Antibody Mutations at a Peroxiredoxin Interface

The target is a plant glutaredoxin-dependent peroxiredoxin from the BOP clade of grasses.

Target sequence: MERKSSSSGCQGAYTGVCSQSHVPSYKNNIDKLKAKGIDSVICVAVNDPYVLNGWAEKLQAKDAIEFYGDLDGSFHKSLDLEIDLSAALLGRRSHRWSAFVDDGKIKAFNVEKAPSDFKVSGAEVILDQI

The binder is an antibody Fv with a heavy chain (HC) and a light chain (LC).

Starting design: VH: QVQLQESGPGLVKPSETLSLTCTVSGFSIYIFSIHWVRQAPGKGLEWLGVINYFGKTHYNTPFTSRLTISVDTSKNQFSLKLSSVTAADTAVYYCARADLVLDDHWGQGTLVTVSS VL: EIVLTQSPDFQSVTPKEKVTITCRASQSIGSYLHWYQQKPDQSPKLLIKHATESMSGIPSRFSGSGSGTDFTLTINSLEAEDAATYYCQQYLQLPITFGQGTKLEIK

The site spans three main stretches of the target: a loop running into a helix (Gln11 to Gln20), a largely hydrophobic segment (Ile83 to Leu90), and a loop bearing both charges (Ala114 to Lys119). Antibody residues always carry HC or LC below, and all others belong to the target. Numbering is sequential along each chain. Every structure and effect on binding described here comes from computation, with nothing measured in the laboratory.

Candidate 1. HC Ile31→Tyr changes a CDR-H1 residue that lies against Tyr14, Thr15, Gly16, Ser19 and Gln20 and shares a backbone hydrogen bond with Gly16. Predicted affinity is higher, and the mutation is kept. The tyrosine has the same neighbours, though without that bond in this model, while HC Tyr30 gains contact with Tyr14 and Lys58. A broad ring probably covers this turn into the helix better than isoleucine does.

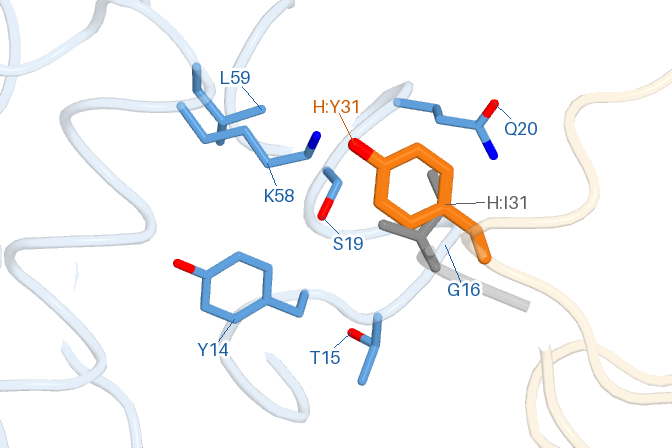
HC Ile31→Tyr near target Tyr14, Gly16, Ser19 and Gln20, with the old side chain gray, the new one orange and target residues blue. Throughout, dashed lines are the polar contacts of just the one model drawn; only those that persist from model to model count as bonds in the text.

Candidate 2. HC Ser28→Asp, in CDR-H1, is paired with LC Leu92→Lys, in CDR-L3. The serine grazes Gln20, and the leucine rests on Asp84. The predicted effect is positive, so both carry forward. HC Asp28 still only grazes Gln20, but LC Lys92 forms a salt bridge with Asp84. Giving that acid a charged partner is a plausible benefit, although neither mutation is tested alone.

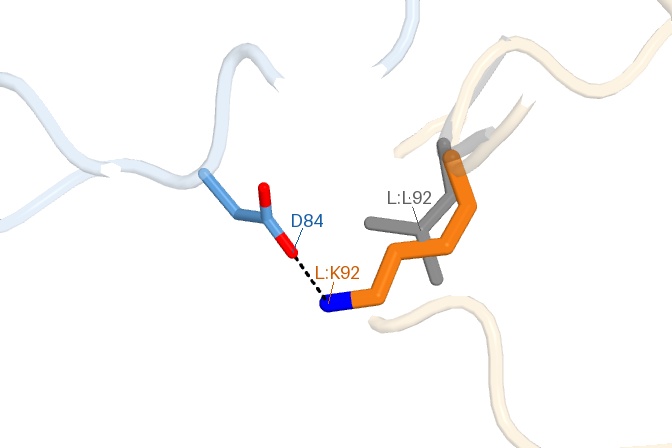
LC Leu92→Lys beside target Asp84.

Candidate 3. HC Tyr31→Ser comes with HC Asp99→Val in CDR-H3. The tyrosine now reaches Lys58 as well as its earlier neighbours, and the aspartate hydrogen-bonds to Ser116 and the backbone of Gly16 and Val17. Predicted binding is far weaker than for the best design so far. HC Ser31 bonds to the Tyr14 backbone but covers less surface, and HC Val99 touches Gly16 and Val17 without bonding. Lost packing and lost polar contacts may both contribute.

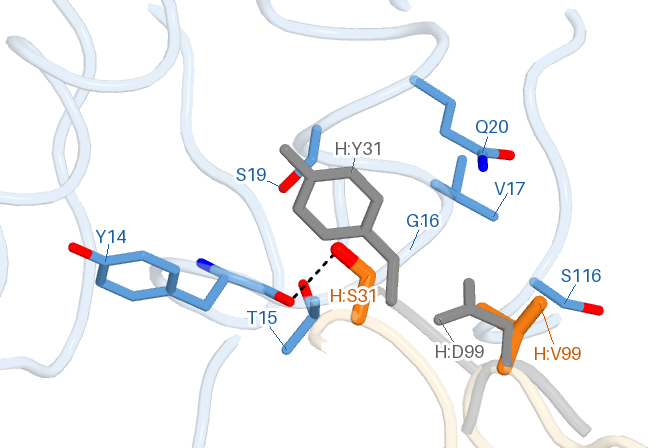
HC Tyr31→Ser and HC Asp99→Val with target Tyr14, Gly16, Val17, Gln20 and Ser116.

Candidate 4. HC Asp99→Leu replaces the same hydrogen-bonding aspartate, while LC His50→Ala alters a CDR-L2 residue lying on Ala114 and Pro115. Predicted affinity is much lower. HC Leu99 contacts only Val17, and LC Ala50 scarcely reaches Ala114. Leucine resembles aspartate in shape, but its side chain cannot accept hydrogen bonds, a loss probably compounded by removing the histidine ring.

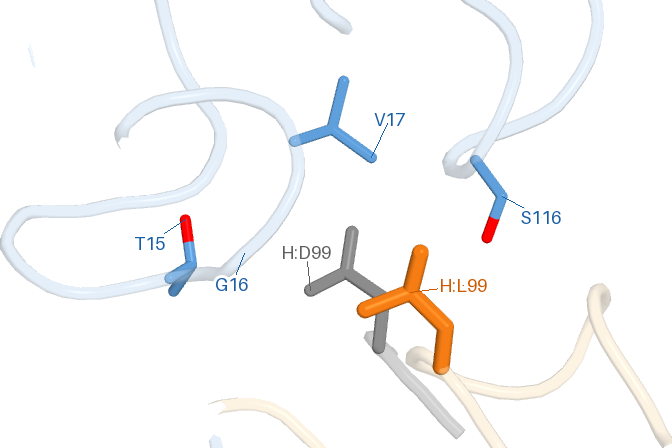
HC Asp99→Leu with target Thr15, Gly16, Val17 and Ser116.

Candidate 5. HC Tyr53→Thr shortens a CDR-H2 residue that has no stable target contact in the best design so far. Predicted binding is essentially unchanged, and the mutation is not kept. The threonine makes no lasting contact either, which fits the neutral result.

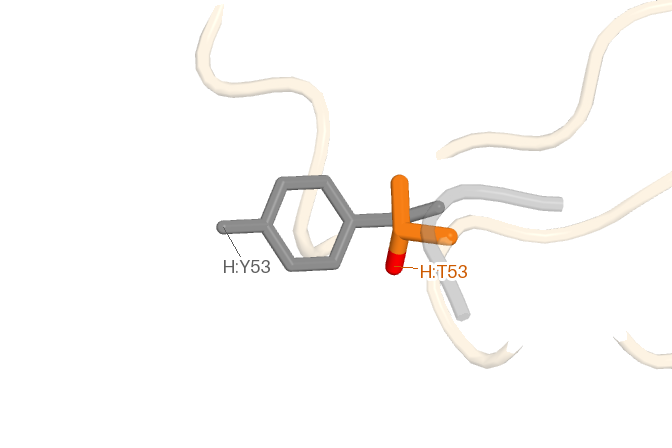
HC Tyr53→Thr, with no target residue near enough to draw.

Candidate 6. This candidate combines HC Asp99→Thr, LC His50→Val and LC Gln93→Val. The aspartate bonds to Gly16, Val17 and Ser116, the histidine covers Ala114 and Pro115, and the CDR-L3 glutamine brushes Ala87. The predicted effect is strongly negative. HC Thr99 merely touches Ser116, LC Val50 loses Pro115, and LC Val93 stays peripheral. Threonine is polar but apparently cannot stand in for the carboxylate, though its share of the loss is unknown.

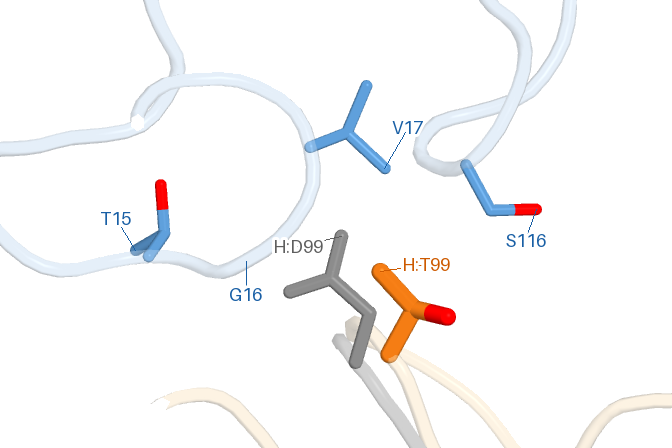
HC Asp99→Thr near target Gly16, Val17 and Ser116.

Candidate 7. HC Tyr31→Asn is joined by LC Tyr32→Lys in CDR-L1 and LC Glu53→Tyr in CDR-L2. HC Tyr31 covers the start of the helix, LC Tyr32 lies on Ile83 and Asp84, and LC Glu53 pairs with Lys119 while sitting near Asp117. Predicted binding is weaker. HC Asn31 gives up Ser19, Gln20 and Lys58, LC Lys32 keeps only a hydrogen bond to the Asp84 backbone, and LC Tyr53 meets Lys113. The salt bridges to Lys119 and Asp84 both vanish, probably adding to the cost of reduced packing.

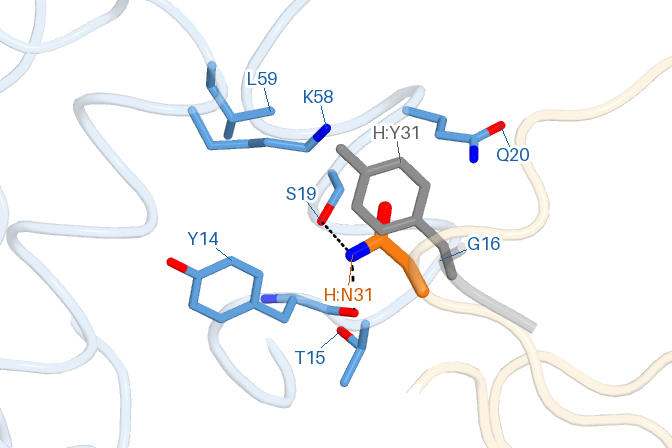
HC Tyr31→Asn among target Tyr14, Gly16, Ser19, Gln20 and Lys58.

Candidate 8. The mutations are HC Leu100→His, LC Lys49→Tyr and LC Leu94→Val. In CDR-H3, HC Leu100 nestles among Gln11, Thr15, Leu85 and Pro115. The framework lysine forms a salt bridge with Asp117, and LC Leu94 in CDR-L3 touches Ala87 and Leu89. Together they give lower predicted affinity. HC His100 keeps the same neighbours, LC Tyr49 trades the salt bridge for hydrogen bonds to Asp117 and Lys119, and LC Val94 loses Leu89. HC Asp99 also loses its Gly16 bond, so a polar ring next door may fit poorly, but the causes cannot be separated.

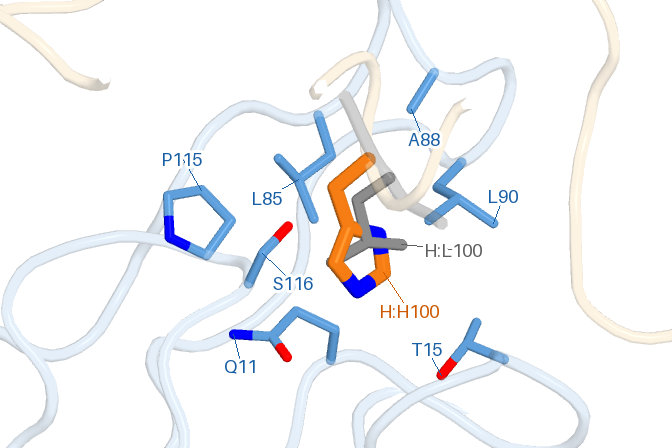
HC Leu100→His amid target Gln11, Thr15, Leu85 and Pro115.

Candidate 9. HC Asp99→Phe, HC Leu100→Gln and LC Tyr32→Val replace the aspartate bonded to Gly16 and Val17, the leucine against Leu85 and Pro115, and the ring over Ile83. Predicted binding is much weaker. The antibody cannot be placed reliably on the target, so no new contacts are available to explain the result.

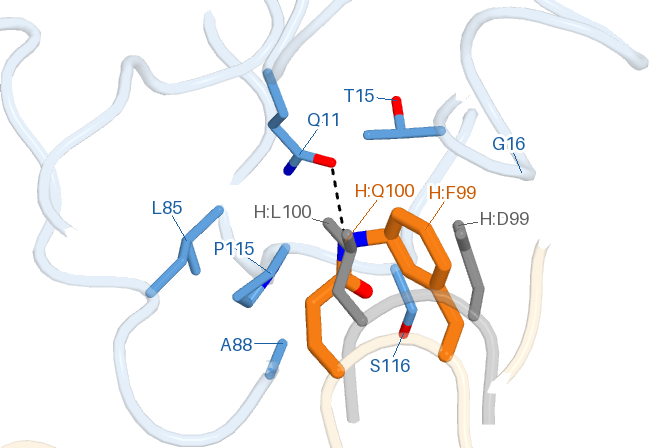
HC Leu100→Gln and HC Asp99→Phe with target Gln11, Gly16, Leu85, Pro115 and Ser116.

Candidate 10. LC Leu94→Phe enlarges the side chain touching Ala87 and Leu89. The predicted effect is about neutral, and leucine stays. The ring has the same partners, while HC Val50, HC Asn52 and HC Lys56 gain contact with Leu89. Either hydrophobic residue seems adequate here, and extra contacts need not raise predicted affinity.

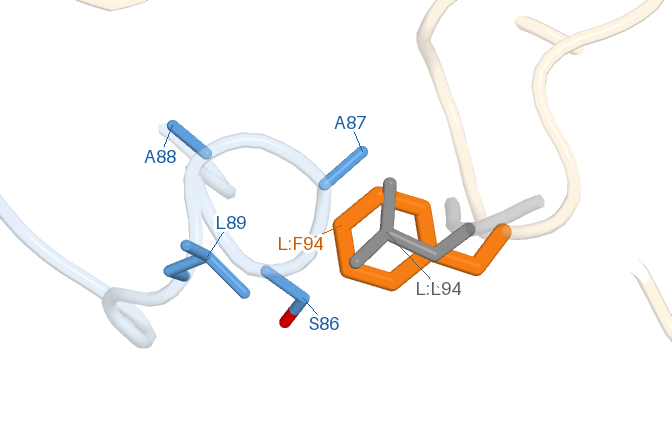
LC Leu94→Phe alongside target Ser86, Ala87, Ala88 and Leu89.

Candidate 11. HC Tyr53→Thr returns, with HC Asp103→Ile in CDR-H3 and LC Ile96→Leu in CDR-L3. Neither HC residue has a stable target contact, and LC Ile96 only skims Ala87. Predicted affinity is higher, and all three mutations join the best design so far. HC Thr53 now hydrogen-bonds to the Tyr14 backbone, while the other two make no steady contact. Elsewhere, HC Phe54 settles against Tyr14 and HC Asp28 pairs with Lys58. Since the threonine alone is neutral, its companions may act indirectly, perhaps by adjusting how the loops sit.

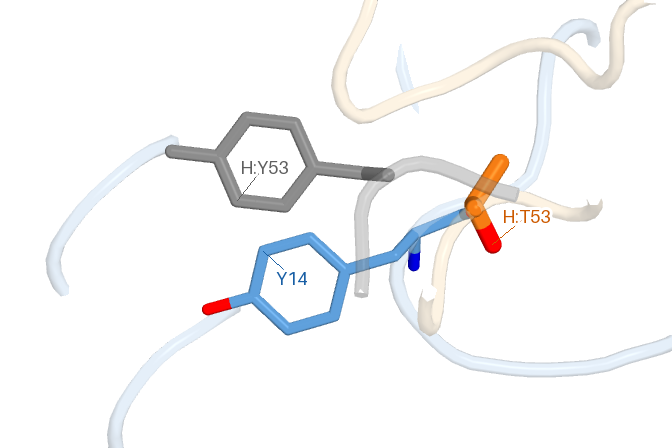
HC Tyr53→Thr beside target Tyr14, with the previous antibody superimposed on the new pose.

Candidate 12. HC Tyr30→Phe and HC Tyr31→His accompany LC Lys49→Asp. Both CDR-H1 tyrosines touch Lys58, the second also covers Tyr14, Ser19 and Gln20, and the lysine pairs with Asp117. The combination has a negative predicted effect. HC Phe30 shifts to Tyr14, HC His31 bonds to the Tyr14 backbone but loses Ser19 and Lys58, and the HC Asp28 salt bridge disappears. LC Asp49 puts a negative charge beside Asp117, so repulsion and lost contact with Lys58 are both plausible costs.

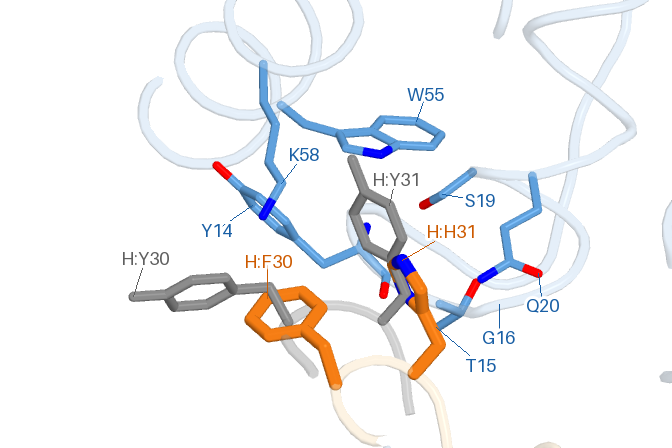
HC Tyr31→His and HC Tyr30→Phe near target Tyr14, Ser19, Gln20 and Lys58.

Candidate 13. HC Asp99→Glu lengthens by one carbon the acid that bonds to Gly16, Val17 and Ser116. Predicted affinity is lower. Glutamate preserves those bonds, but HC Phe32 loses Gly16, HC Tyr30 loses Lys58, and LC His50 loses a hydrogen bond to the Pro115 backbone. Accommodating the longer side chain probably displaces its surroundings, suggesting that reach matters along with charge.

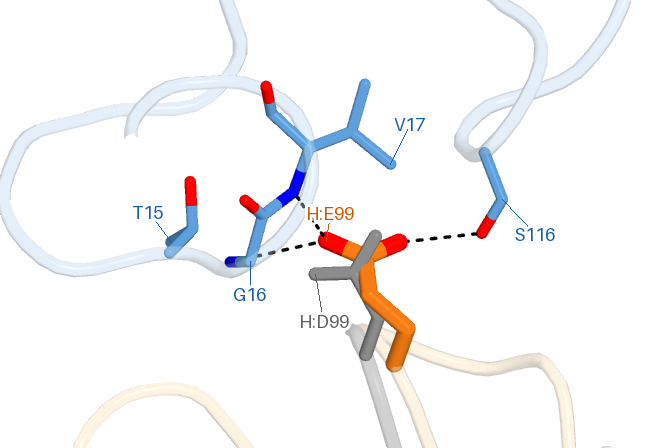
HC Asp99→Glu with target Thr15, Gly16, Val17 and Ser116.

Candidate 14. HC Phe32→Tyr modifies a CDR-H1 ring resting on Gly16 and Gln20, and LC Glu53→Arg reverses a charge paired with Lys119 but close to Asp117. The result is weaker predicted binding. HC Tyr32 adds a hydrogen bond to Gln20, and LC Arg53 forms a salt bridge with Asp117 but lies near Lys113 and Lys119. Repulsion from these lysines may outweigh the new bonds, although the tyrosine could also carry a cost.

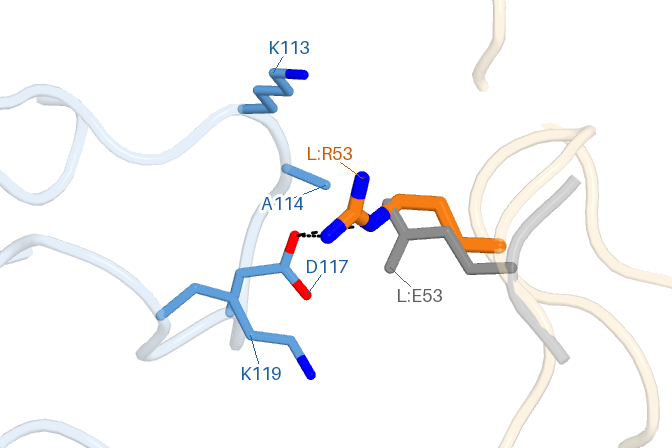
LC Glu53→Arg among target Lys113, Ala114, Asp117 and Lys119.

Candidate 15. HC Asn52→Ile and HC His58→Phe change CDR-H2 residues that touch Leu89, the asparagine also bonding to its backbone. With them, HC Leu100→Phe enlarges the residue between Leu85 and Pro115. Predicted affinity is far lower. HC Ile52 keeps the contact without the bond, HC Phe58 disengages, and HC Phe100 additionally reaches Leu90. A looser hold on Leu89 and crowding by the larger ring are possible explanations.

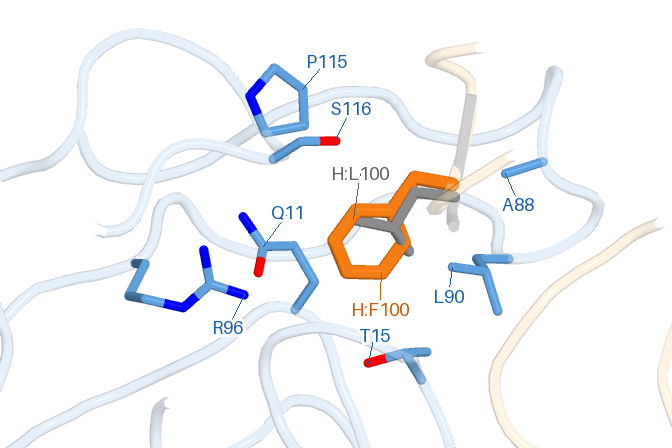
HC Leu100→Phe amid target Gln11, Thr15, Leu90 and Pro115.

Candidate 16. HC Thr53→Ala trims the residue that hydrogen-bonds to the Tyr14 backbone. The predicted effect is negative. Alanine makes no stable contact, and HC Tyr30 loses Lys58. The threonine hydroxyl therefore seems useful once the loop is positioned to use it.

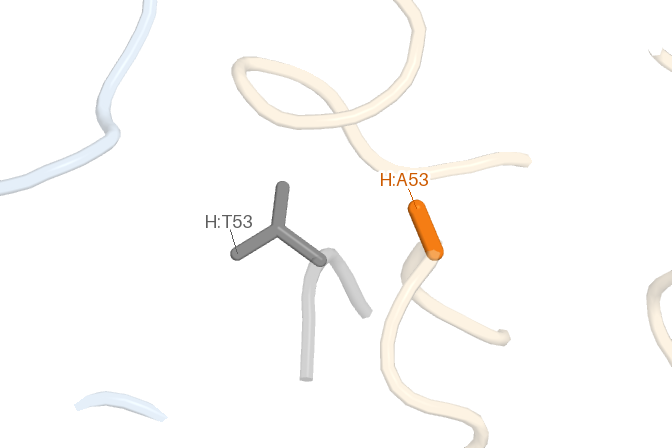
HC Thr53→Ala, with the previous antibody superimposed on the new pose and no target residue near enough to draw.

Candidate 11 is the best overall, with a confidently modelled interface and far stronger predicted binding than the starting design. It carries HC Ser28→Asp, HC Ile31→Tyr, HC Tyr53→Thr, HC Asp103→Ile, LC Leu92→Lys and LC Ile96→Leu.

Final design: VH: QVQLQESGPGLVKPSETLSLTCTVSGFDIYYFSIHWVRQAPGKGLEWLGVINTFGKTHYNTPFTSRLTISVDTSKNQFSLKLSSVTAADTAVYYCARADLVLIDHWGQGTLVTVSS VL: EIVLTQSPDFQSVTPKEKVTITCRASQSIGSYLHWYQQKPDQSPKLLIKHATESMSGIPSRFSGSGSGTDFTLTINSLEAEDAATYYCQQYKQLPLTFGQGTKLEIK

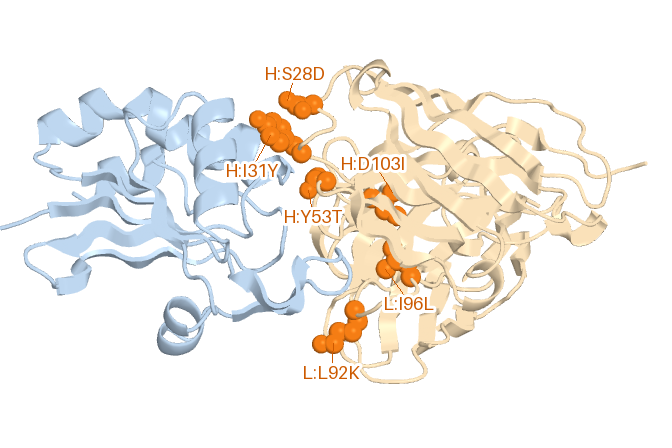
The final complex, with the target pale blue, the antibody pale orange and side chains that differ from the start as orange spheres.

Against this target, the predictions favor a short acid, HC Asp99, facing Ser116 and the backbone where the helix begins at Gly16 and Val17. They also favor a broad aromatic ring, HC Tyr31, across that region, and a small hydrogen-bonding residue, HC Thr53, beside Tyr14 when HC Ile103 and LC Leu96 are present. Leucine and phenylalanine serve about equally at LC position 94.

Less directly, combined mutations support a medium-sized hydrophobic HC Leu100 between Leu85 and Pro115, polar HC Asn52 and HC His58 around Leu89, and the LC His50 ring on Pro115. The favored charges are complementary: HC Asp28 with Lys58, LC Lys49 with Asp117, and LC Glu53 with Lys119. LC Lys92 can pair with Asp84, though that bridge is not among the final contacts. The predictions argue against neutralizing or lengthening HC Asp99, shrinking HC Tyr31, making HC Leu100 polar or bulkier, and reversing the LC charges that face Asp117 and Lys119.